The target is the DNA/RNA-binding protein Alba from the DPANN group of archaea, and the sequence used here may be just one domain of it. The site lies mostly on beta strands, with some neighbouring loops, and mixes charged side chains with small nonpolar patches.

Target sequence: MPENKPENDNVVLIGKKPTIGYVLAVLTQLSQGAKEVVIRARGKQIARAVTVLELLKRKYRPDIKTKSITTSTEDVPKEDGKVTKVSAIEIIVEA

The binder is an antibody Fv, numbered sequentially along each chain.

Starting design: VH: QVQLVESGGGVVQPGGSLRLSCAASGFTFEYYYMHWVRQVPGKGLEWVAIINHEGDSKYYADSVQGRFTISRDNSKKTLFLRMNSLRAEDTAVYYCAKATFSSSSLAYWGQGTLVTVSS VL: DIQMTQSPSTLSASVGDRVTITCRASQGIDDILAWYQQKPGKAPKLLIYKASNLESGVPSRFSGSGSGTEFTLTITSLQPEDFATYYCQQGGNGYTFGQGTKVEIK

Predicted complex (target, then binder):
């Protein structure tokens, strides 16, 4: 079996959990030595990704730098095997 | 580093059942769609099943629909494939694969585990 | 039920050659196509996603093009490590692999 070390890919995917949880996930990755953290979200969760960024900038890590903000269209599989196109955001922050 | 390690393969009689496991590490498992893909030794690739990152949306190849169940345990970082009513044509190496964030493309693959259905 | 047909099934080439592999879908799949490389005894490796996007860490000699029903993988200067089997895979309606193209040393 693989070792049970914590493993990070430096990504935080915004979902339906409380927003503070995602802020803490970003802070945790930075505290573990990540130079960059990638915040990703799809569809309606895009607004929450921006909120996470703003909370980091204004309250939890004011010295954080926003390296990039990009948008895309993603192909999301549906239960019938077909895809639907959804909007997505990628925010990269630097320590 | 991303690692996917399949286990649970073996020899089983037609009509039998087997459960495959895939242990994931090196990435935040619960953020990604996961797949099973199989390959008869010396032959091409055949997609088997997909499960979304939360585990509540699943889709199967016609050849396994109704017989196989894909599932995941995000707290244990583990993907599963329960195979029932096995047939000779299910004999293959079974790969666990991690999707990219943005697509149905399979960015990382495990080493595979062999399932042999002998009549 | 989208069928994926690759051609050729086998291709003989020398180091430095330009290699082209084609993949045809039985129905339109937009750009939802990936290319994989597989060496004997190893799992497949993703090369190209969404028809033309190079996966991170893949050499720039690999490129993909096409949309709809016709797709091409090109290797502009074949290297010794590129002798392998290549598969296309659609994800627009279900997930279907082509039968593979084996690229062999001439």
């Amino acid at each position: 079996m693989p070792e049970n070390k914590p493993e990070n890919d430096n990504v935080v995917l915004i979902g339906k959990k409380p927003t503070i949880g995602y802020v803490l996930a970003v802070l945790t990755q930075l505290s573990q030595g990540a130079k960059e953290v990638v915040i990703r979200a799809r569809g309606k969760q895009i607004a929450r990704a921006v909120t996470v960024l703003e909370l980091l900038k204004r309250k939890y890590r004011p010295d954080i730098k926003t390296k990039s903000i990009t948008t895309s269209t993603e192909d999301v599989p549906k239960e019938d095997g077909k895809v639907t196109k959804v909007s997505a955001i990628e925010i990269i922050v630097e320590a | 580093q991303v690692q996917l390690v399949e286990s649970g393969g073996g020899v089983v009689q037609p009509g039998g059942s087997l459960r495959l496991s895939c242990a994931a590490s090196g990435f935040t498992f619960e953020y990604y769609y996961m797949h099973w893909v199989r390959q008869v030794p010396g032959k091409g690739l055949e997609w088997v099943a997909i499960i979304n990152h939360e585990g509540d949306s699943k889709y199967y190849a016609d050849s396994v629909q109704g017989r196989f169940t894909i599932s995941r345990d995000n707290s244990k970082k583990t993907l599963f494939l329960r195979m029932n009513s096995l047939r000779a044509e299910d004999t293959a190496v079974y790969y666990c694969a991690k999707a990219t964030f943005s697509s149905s493309s399979l960015a990382y693959w495990g080493q595979g585990t062999l399932v042999t259905v002998s009549s | 039920d989208i069928q994926m047909t690759q051609s050729p099934s086998t291709l003989s080439a020398s180091v430095g050659d330009r290699v082209t592999i084609t993949c045809r879908a039985s129905q339109g799949i937009d750009d939802i196509l990936a290319w994989y490389q597989q060496k004997p005894g190893k799992a497949p490796k993703l090369l190209i996603y969404k028809a033309s996007n190079l996966e991170s860490g893949v050499p720039s000699r690999f490129s993909g093009s096409g949309s709809g029903t016709e797709f091409t993988l090109t290797i502009t200067s074949l290297q010794p490590e590129d002798f392998a089997t290549y598969y296309c895979q659609q994800g627009g309606n279900g997930y279907t692999f082509g039968q593979g193209t084996k690229v062999e040393i001439k």

At the outset, the heavy-chain CDR-H1 loop meets target Asp9 and Val11 to Leu13, while CDR-H3 reaches Arg40, Arg42, Glu74 and Asp75. CDR-H2 and the light chain lie along the target stretch from Thr73 to Lys85. Each round is compared with the parent, meaning the best design so far. All structures and outcomes here are computed predictions, and none has been tested by experiment.

Q: So if I introduce heavy-chain Y32Q, does predicted binding go down?

A: Yes, it drops sharply. In the parent, Tyr32 of CDR-H1 hydrogen bonds to target Asp9. With glutamine there, the antibody cannot be placed on the target with confidence. Glutamine can donate hydrogen bonds too, but it is shorter and more flexible, so the tyrosine's reach or its rigid ring probably matters. We keep Tyr32.

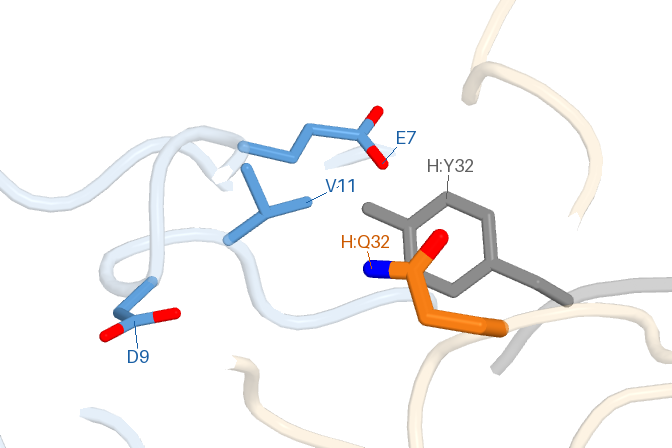
Heavy-chain Y32Q near target Glu7, Asp9 and Val11, with the old side chain gray, the new one orange and target residues blue. Dashes in these pictures mark polar contacts in a single prediction; the text goes by what most predictions agree on, which may be fewer bonds.

Q: Before I put heavy-chain S104R on the order sheet, tell me: is it expected to hurt binding?

A: Yes, predicted binding suffers badly. Ser104 in CDR-H3 only grazes target Pro77, and the arginine variant has no reliable docked position. Light contact need not mean spare room: a long, charged side chain may simply not fit where serine does. Serine stays.

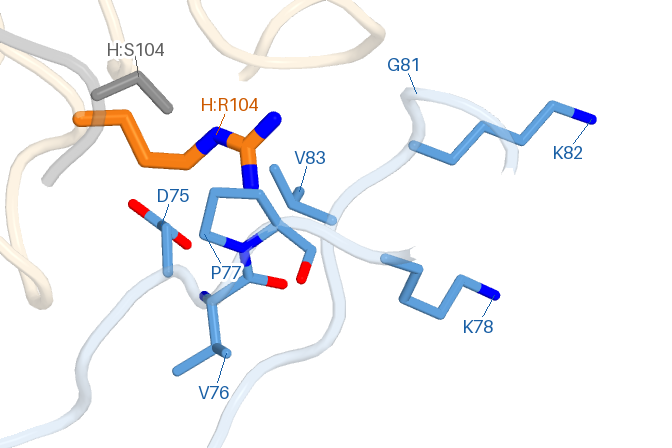
Heavy-chain S104R laid onto the parent's pose, with target Asp75 to Lys78 and Gly81 to Val83.

Q: Does the heavy-chain Y33V variant represent an improvement in predicted binding?

A: No, a regression. Tyr33 of CDR-H1 rests against target Pro77, and with valine the arrangement of the complex becomes uncertain. Aromatic faces pair well with proline rings, and a short, branched side chain probably cannot supply the same surface. The parent stands.

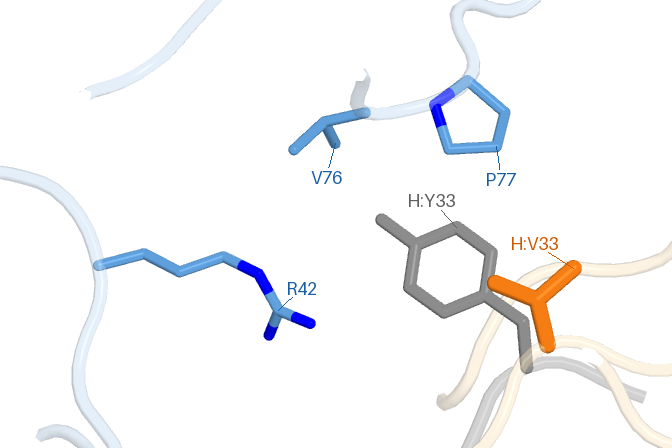
Heavy-chain Y33V with target Arg42, Val76 and Pro77.

Q: If we swap in heavy-chain F27Y, does the modelled binder hold onto the target any differently?

A: Not really; it is about the same as before. Phe27 in CDR-H1 brushes target Glu7 and Asp9, whereas tyrosine settles against Asp9. Elsewhere, light-chain Lys50 gains a salt bridge to target Glu74, and heavy-chain Ile50 loses its packing against Pro77. These shifts bring no clear net benefit, so the substitution is not carried forward.

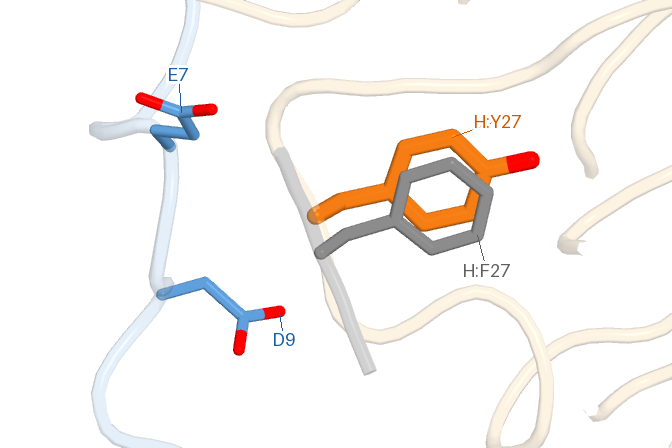
Heavy-chain F27Y with target Glu7 and Asp9.

Q: How should heavy-chain Y59S rank against the parent in predicted binding?

A: Far below it. Tyr59 in CDR-H2 lies against target Asp80 and Gly81, and the serine variant yields no trustworthy complex. Glycine leaves the backbone exposed, which lets a flat ring come close. Serine keeps a hydroxyl but gives up that ring, the likely cause of the loss. Tyr59 remains.

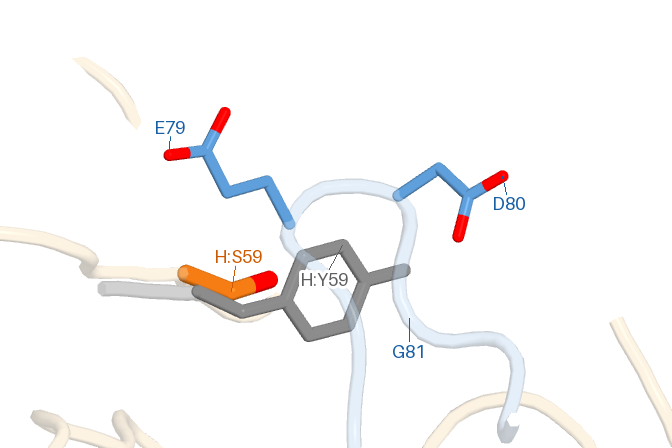
Heavy-chain Y59S laid onto the parent's pose, with target Glu79, Asp80 and Gly81.

Q: If I introduce light-chain G91R, does computed binding go down?

A: Yes, it drops. Gly91 in CDR-L3 makes only glancing contact with target Val83, and with arginine the binding position is in doubt. A positive charge might seem welcome near target Asp75, but replacing glycine also adds bulk and restricts the backbone. Either could be the trouble, and we keep glycine.

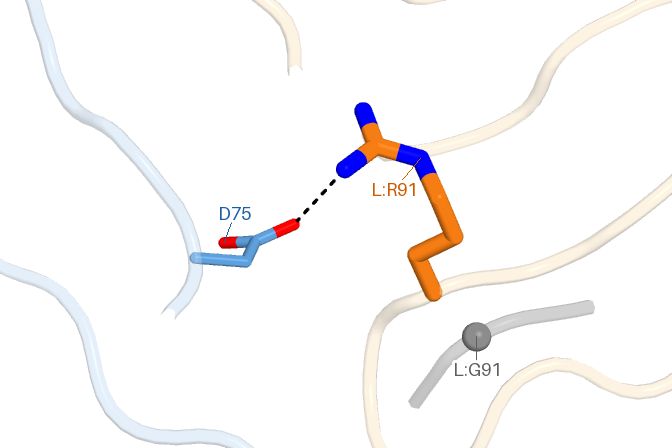
Light-chain G91R with target Asp75.

Q: Before I order heavy-chain Y33A, tell me: is it predicted to hurt binding?

A: Yes, the prediction worsens. The parent's Tyr33 leans on target Pro77, while the alanine variant finds no dependable placement. A methyl group offers even less surface than valine, which again suggests that a small side chain leaves this space underfilled. Alanine is set aside.

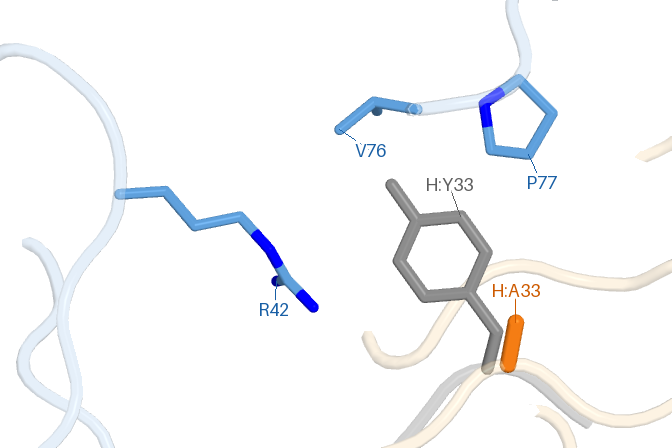
Heavy-chain Y33A with target Arg42, Val76 and Pro77.

Q: Is heavy-chain S102R an improvement in modelled binding?

A: No, it is a large regression. Ser102 in CDR-H3 sits against target Glu74, and its backbone hydrogen bonds to the backbone of Asp75. With arginine, no convincing complex emerges. Those acidic neighbours look inviting, but backbone pairing demands a close approach, which a bulky side chain may prevent. Ser102 is retained.

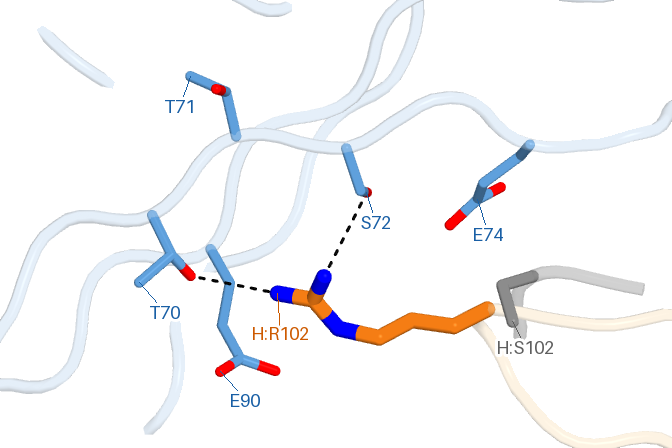
Heavy-chain S102R with target Thr70, Thr71, Ser72, Glu74 and Glu90.

Q: If we swap in heavy-chain Y33W, is the binder expected to hold on any differently?

A: Yes, it loses much of its predicted hold. Tyrosine's contact with target Pro77 gives way to an uncertain docking, even though tryptophan is also aromatic. Since valine, alanine and tryptophan all fare worse, the position seems to need a particular size and shape, with the double ring perhaps too wide. Tyr33 stays.

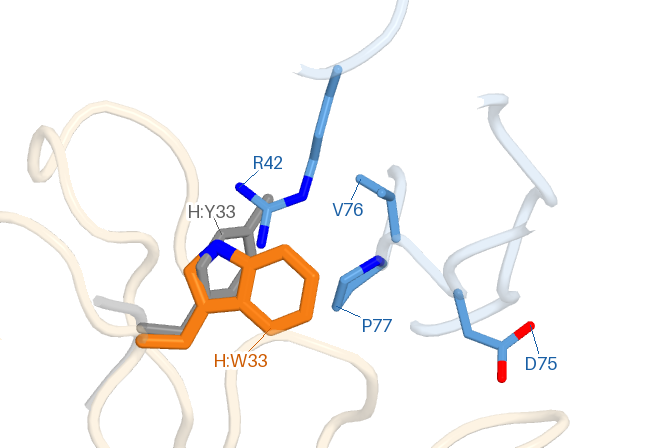
Heavy-chain Y33W with target Arg42, Asp75, Val76 and Pro77.

Q: Where should heavy-chain F101L rank against the parent in computed binding?

A: Below it. Phe101 in CDR-H3 nestles against target Leu13, Arg40 and Arg42, and its backbone hydrogen bonds to Arg42. The leucine variant cannot be positioned reliably. Leucine is hydrophobic and has the same backbone, so what is missing is probably the broad aromatic face, which suits arginine side chains. We keep phenylalanine.

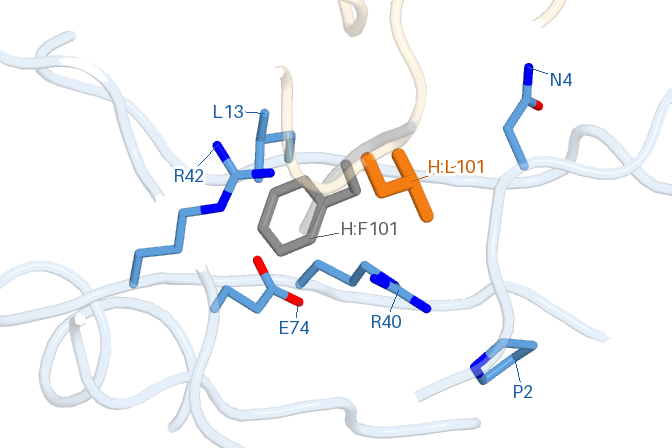
Heavy-chain F101L with target Pro2, Asn4, Leu13, Arg40, Arg42 and Glu74.

Q: So if I introduce light-chain Y95F, does predicted binding go down?

A: No, it goes up. Tyr95 in CDR-L3 hardly reaches target Pro77, but phenylalanine packs against it. Heavy-chain Tyr59 also gains contact with target Glu79, while light-chain Asn93 loses contact with Lys82. Removing the hydroxyl plausibly lets the ring settle onto the nonpolar proline without burying a polar group. This variant becomes the parent.

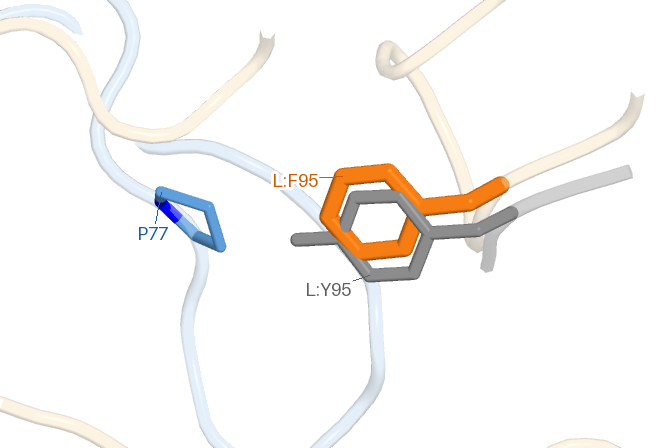
Light-chain Y95F with target Pro77.

Q: Before heavy-chain H53D goes on the order sheet, is it expected to hurt binding?

A: No, it is predicted to help. Neither histidine nor aspartate at this CDR-H2 position keeps a steady contact with the target. Elsewhere, heavy-chain Tyr31 gains a hydrogen bond to the backbone of target Leu13. Heavy-chain Ser102 trades packing against Glu74 for a hydrogen bond to it, and gains another to the Asp75 backbone.

The effect seems indirect. Aspartate might shift the neighbouring loops or benefit from the positive charge of target Arg42, but the contacts do not establish a cause. H53D joins Y95F in the parent.

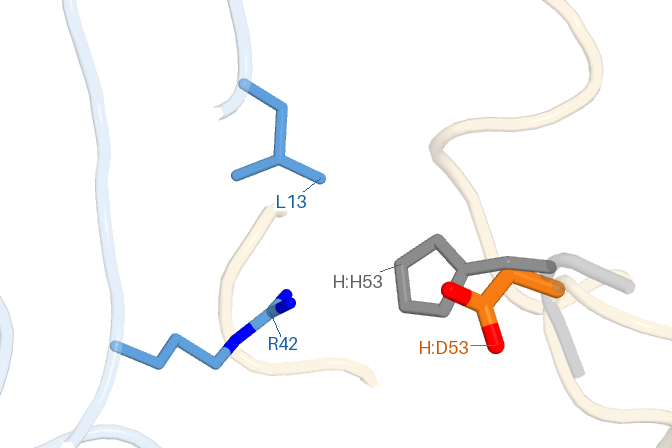
Heavy-chain H53D with target Leu13 and Arg42.

Q: Does the heavy-chain S103P variant represent an improvement in predicted binding?

A: Yes, an improvement. Serine and proline at this CDR-H3 position both lie against target Pro77. Other heavy-chain contacts actually fall away: Phe27 with target Asp9, Tyr33 with Pro77, and the Tyr31 hydrogen bond to Leu13. The contacts alone therefore do not explain the gain. Proline may steady the loop in a suitable shape while offering Pro77 a compact nonpolar surface. S103P is carried forward.

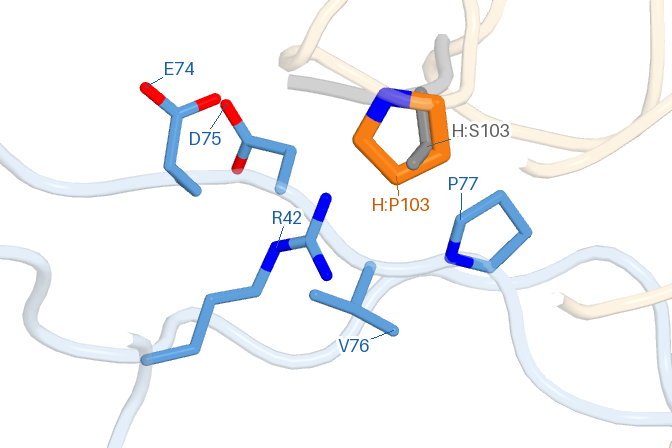
Heavy-chain S103P with target Arg42 and Glu74 to Pro77.

Q: If we swap in heavy-chain P103L, does the modelled hold on the target change?

A: Yes, it weakens. Pro103 touches target Pro77, and leucine keeps that contact while extending to Arg42 and Val76. Touching more of the target evidently does not guarantee a better design. Proline outperforms both serine and leucine, which fits the idea that its constraint on the backbone is what counts. Pro103 stays.

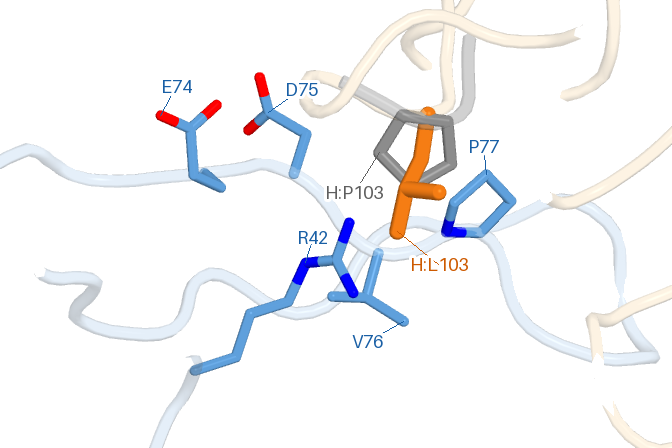
Heavy-chain P103L with target Arg42 and Glu74 to Pro77.

Q: How should heavy-chain Y32F rank against the parent in predicted binding?

A: Below it. In this parent, Tyr32 only skims target Asp9 and Val11, and phenylalanine makes no lasting contact. Heavy-chain Phe101 also loses its packing against target Ala88, and Glu74 loses both its hydrogen bond from heavy-chain Ser102 and its salt bridge with light-chain Lys50. Glutamine offers polarity without the ring and phenylalanine the ring without polarity, so the position appears to need both, perhaps to help seat the antibody. Tyr32 is kept.

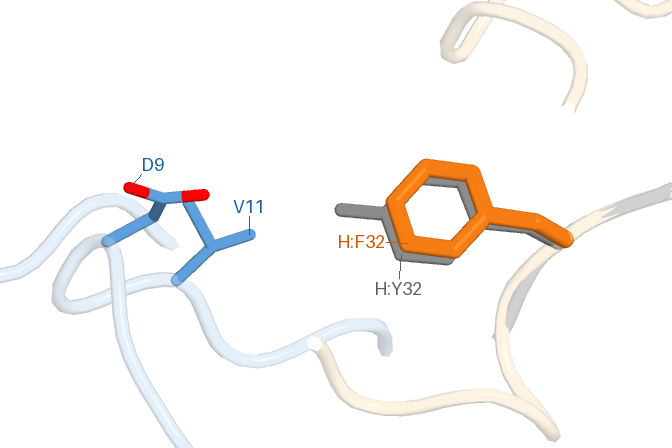
Heavy-chain Y32F with target Asp9 and Val11.

The best design overall carries heavy-chain H53D+S103P and light-chain Y95F. It is predicted to bind far better than the starting design, and its interface is modelled with confidence.

Final design: VH: QVQLVESGGGVVQPGGSLRLSCAASGFTFEYYYMHWVRQVPGKGLEWVAIINDEGDSKYYADSVQGRFTISRDNSKKTLFLRMNSLRAEDTAVYYCAKATFSPSSLAYWGQGTLVTVSS VL: DIQMTQSPSTLSASVGDRVTITCRASQGIDDILAWYQQKPGKAPKLLIYKASNLESGVPSRFSGSGSGTEFTLTITSLQPEDFATYYCQQGGNGFTFGQGTKVEIK

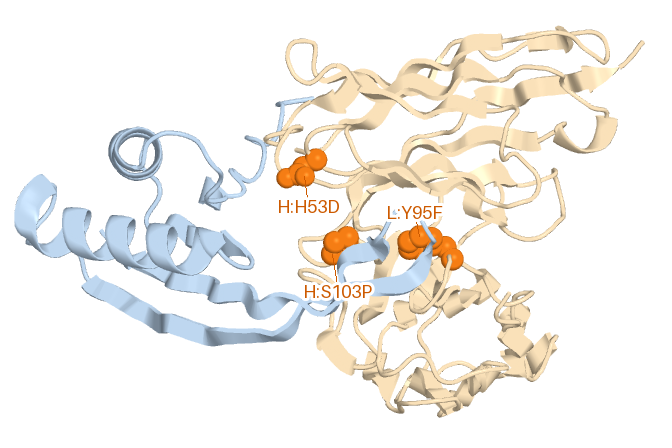
The whole final complex, with the target pale blue, the binder pale orange and the side chains that differ from the start as orange spheres.

So what does this target want from a binder? The predictions favor a snug, nonpolar surround for target Pro77, supplied by heavy-chain Ile50 and Pro103 and light-chain Phe95. They favor aromatic rings at heavy-chain Phe101, against target Arg40, Arg42, Glu74 and Ala88, and at heavy-chain Tyr59, across Glu79 to Gly81. Target Glu74 takes a hydrogen bond from the small heavy-chain Ser102 and a salt bridge from light-chain Lys50. Heavy-chain Tyr32, Tyr33 and Asp53 are also preferred, although they make little direct contact in the final model.

Other contacts belong to positions that were never varied. Heavy-chain Tyr31 covers target Val11 to Leu13. On the light chain, Ile32 lies against target Asp75 and Val83, Gly94 pairs its backbone with Gly81, and Asp30 forms a salt bridge with Lys85. Light-chain Asp30 and Asp31 also sit near the like charge of target Asp75, a possible strain that remains untested.

The predictions argue against arginine at heavy-chain 102 and 104 or light-chain 91, however tempting the acidic residues nearby. They also disfavor shrinking heavy-chain Tyr59 or Phe101, resizing Tyr33 in either direction, removing the ring or hydroxyl of Tyr32, and giving up Pro103 for a side chain that merely reaches further.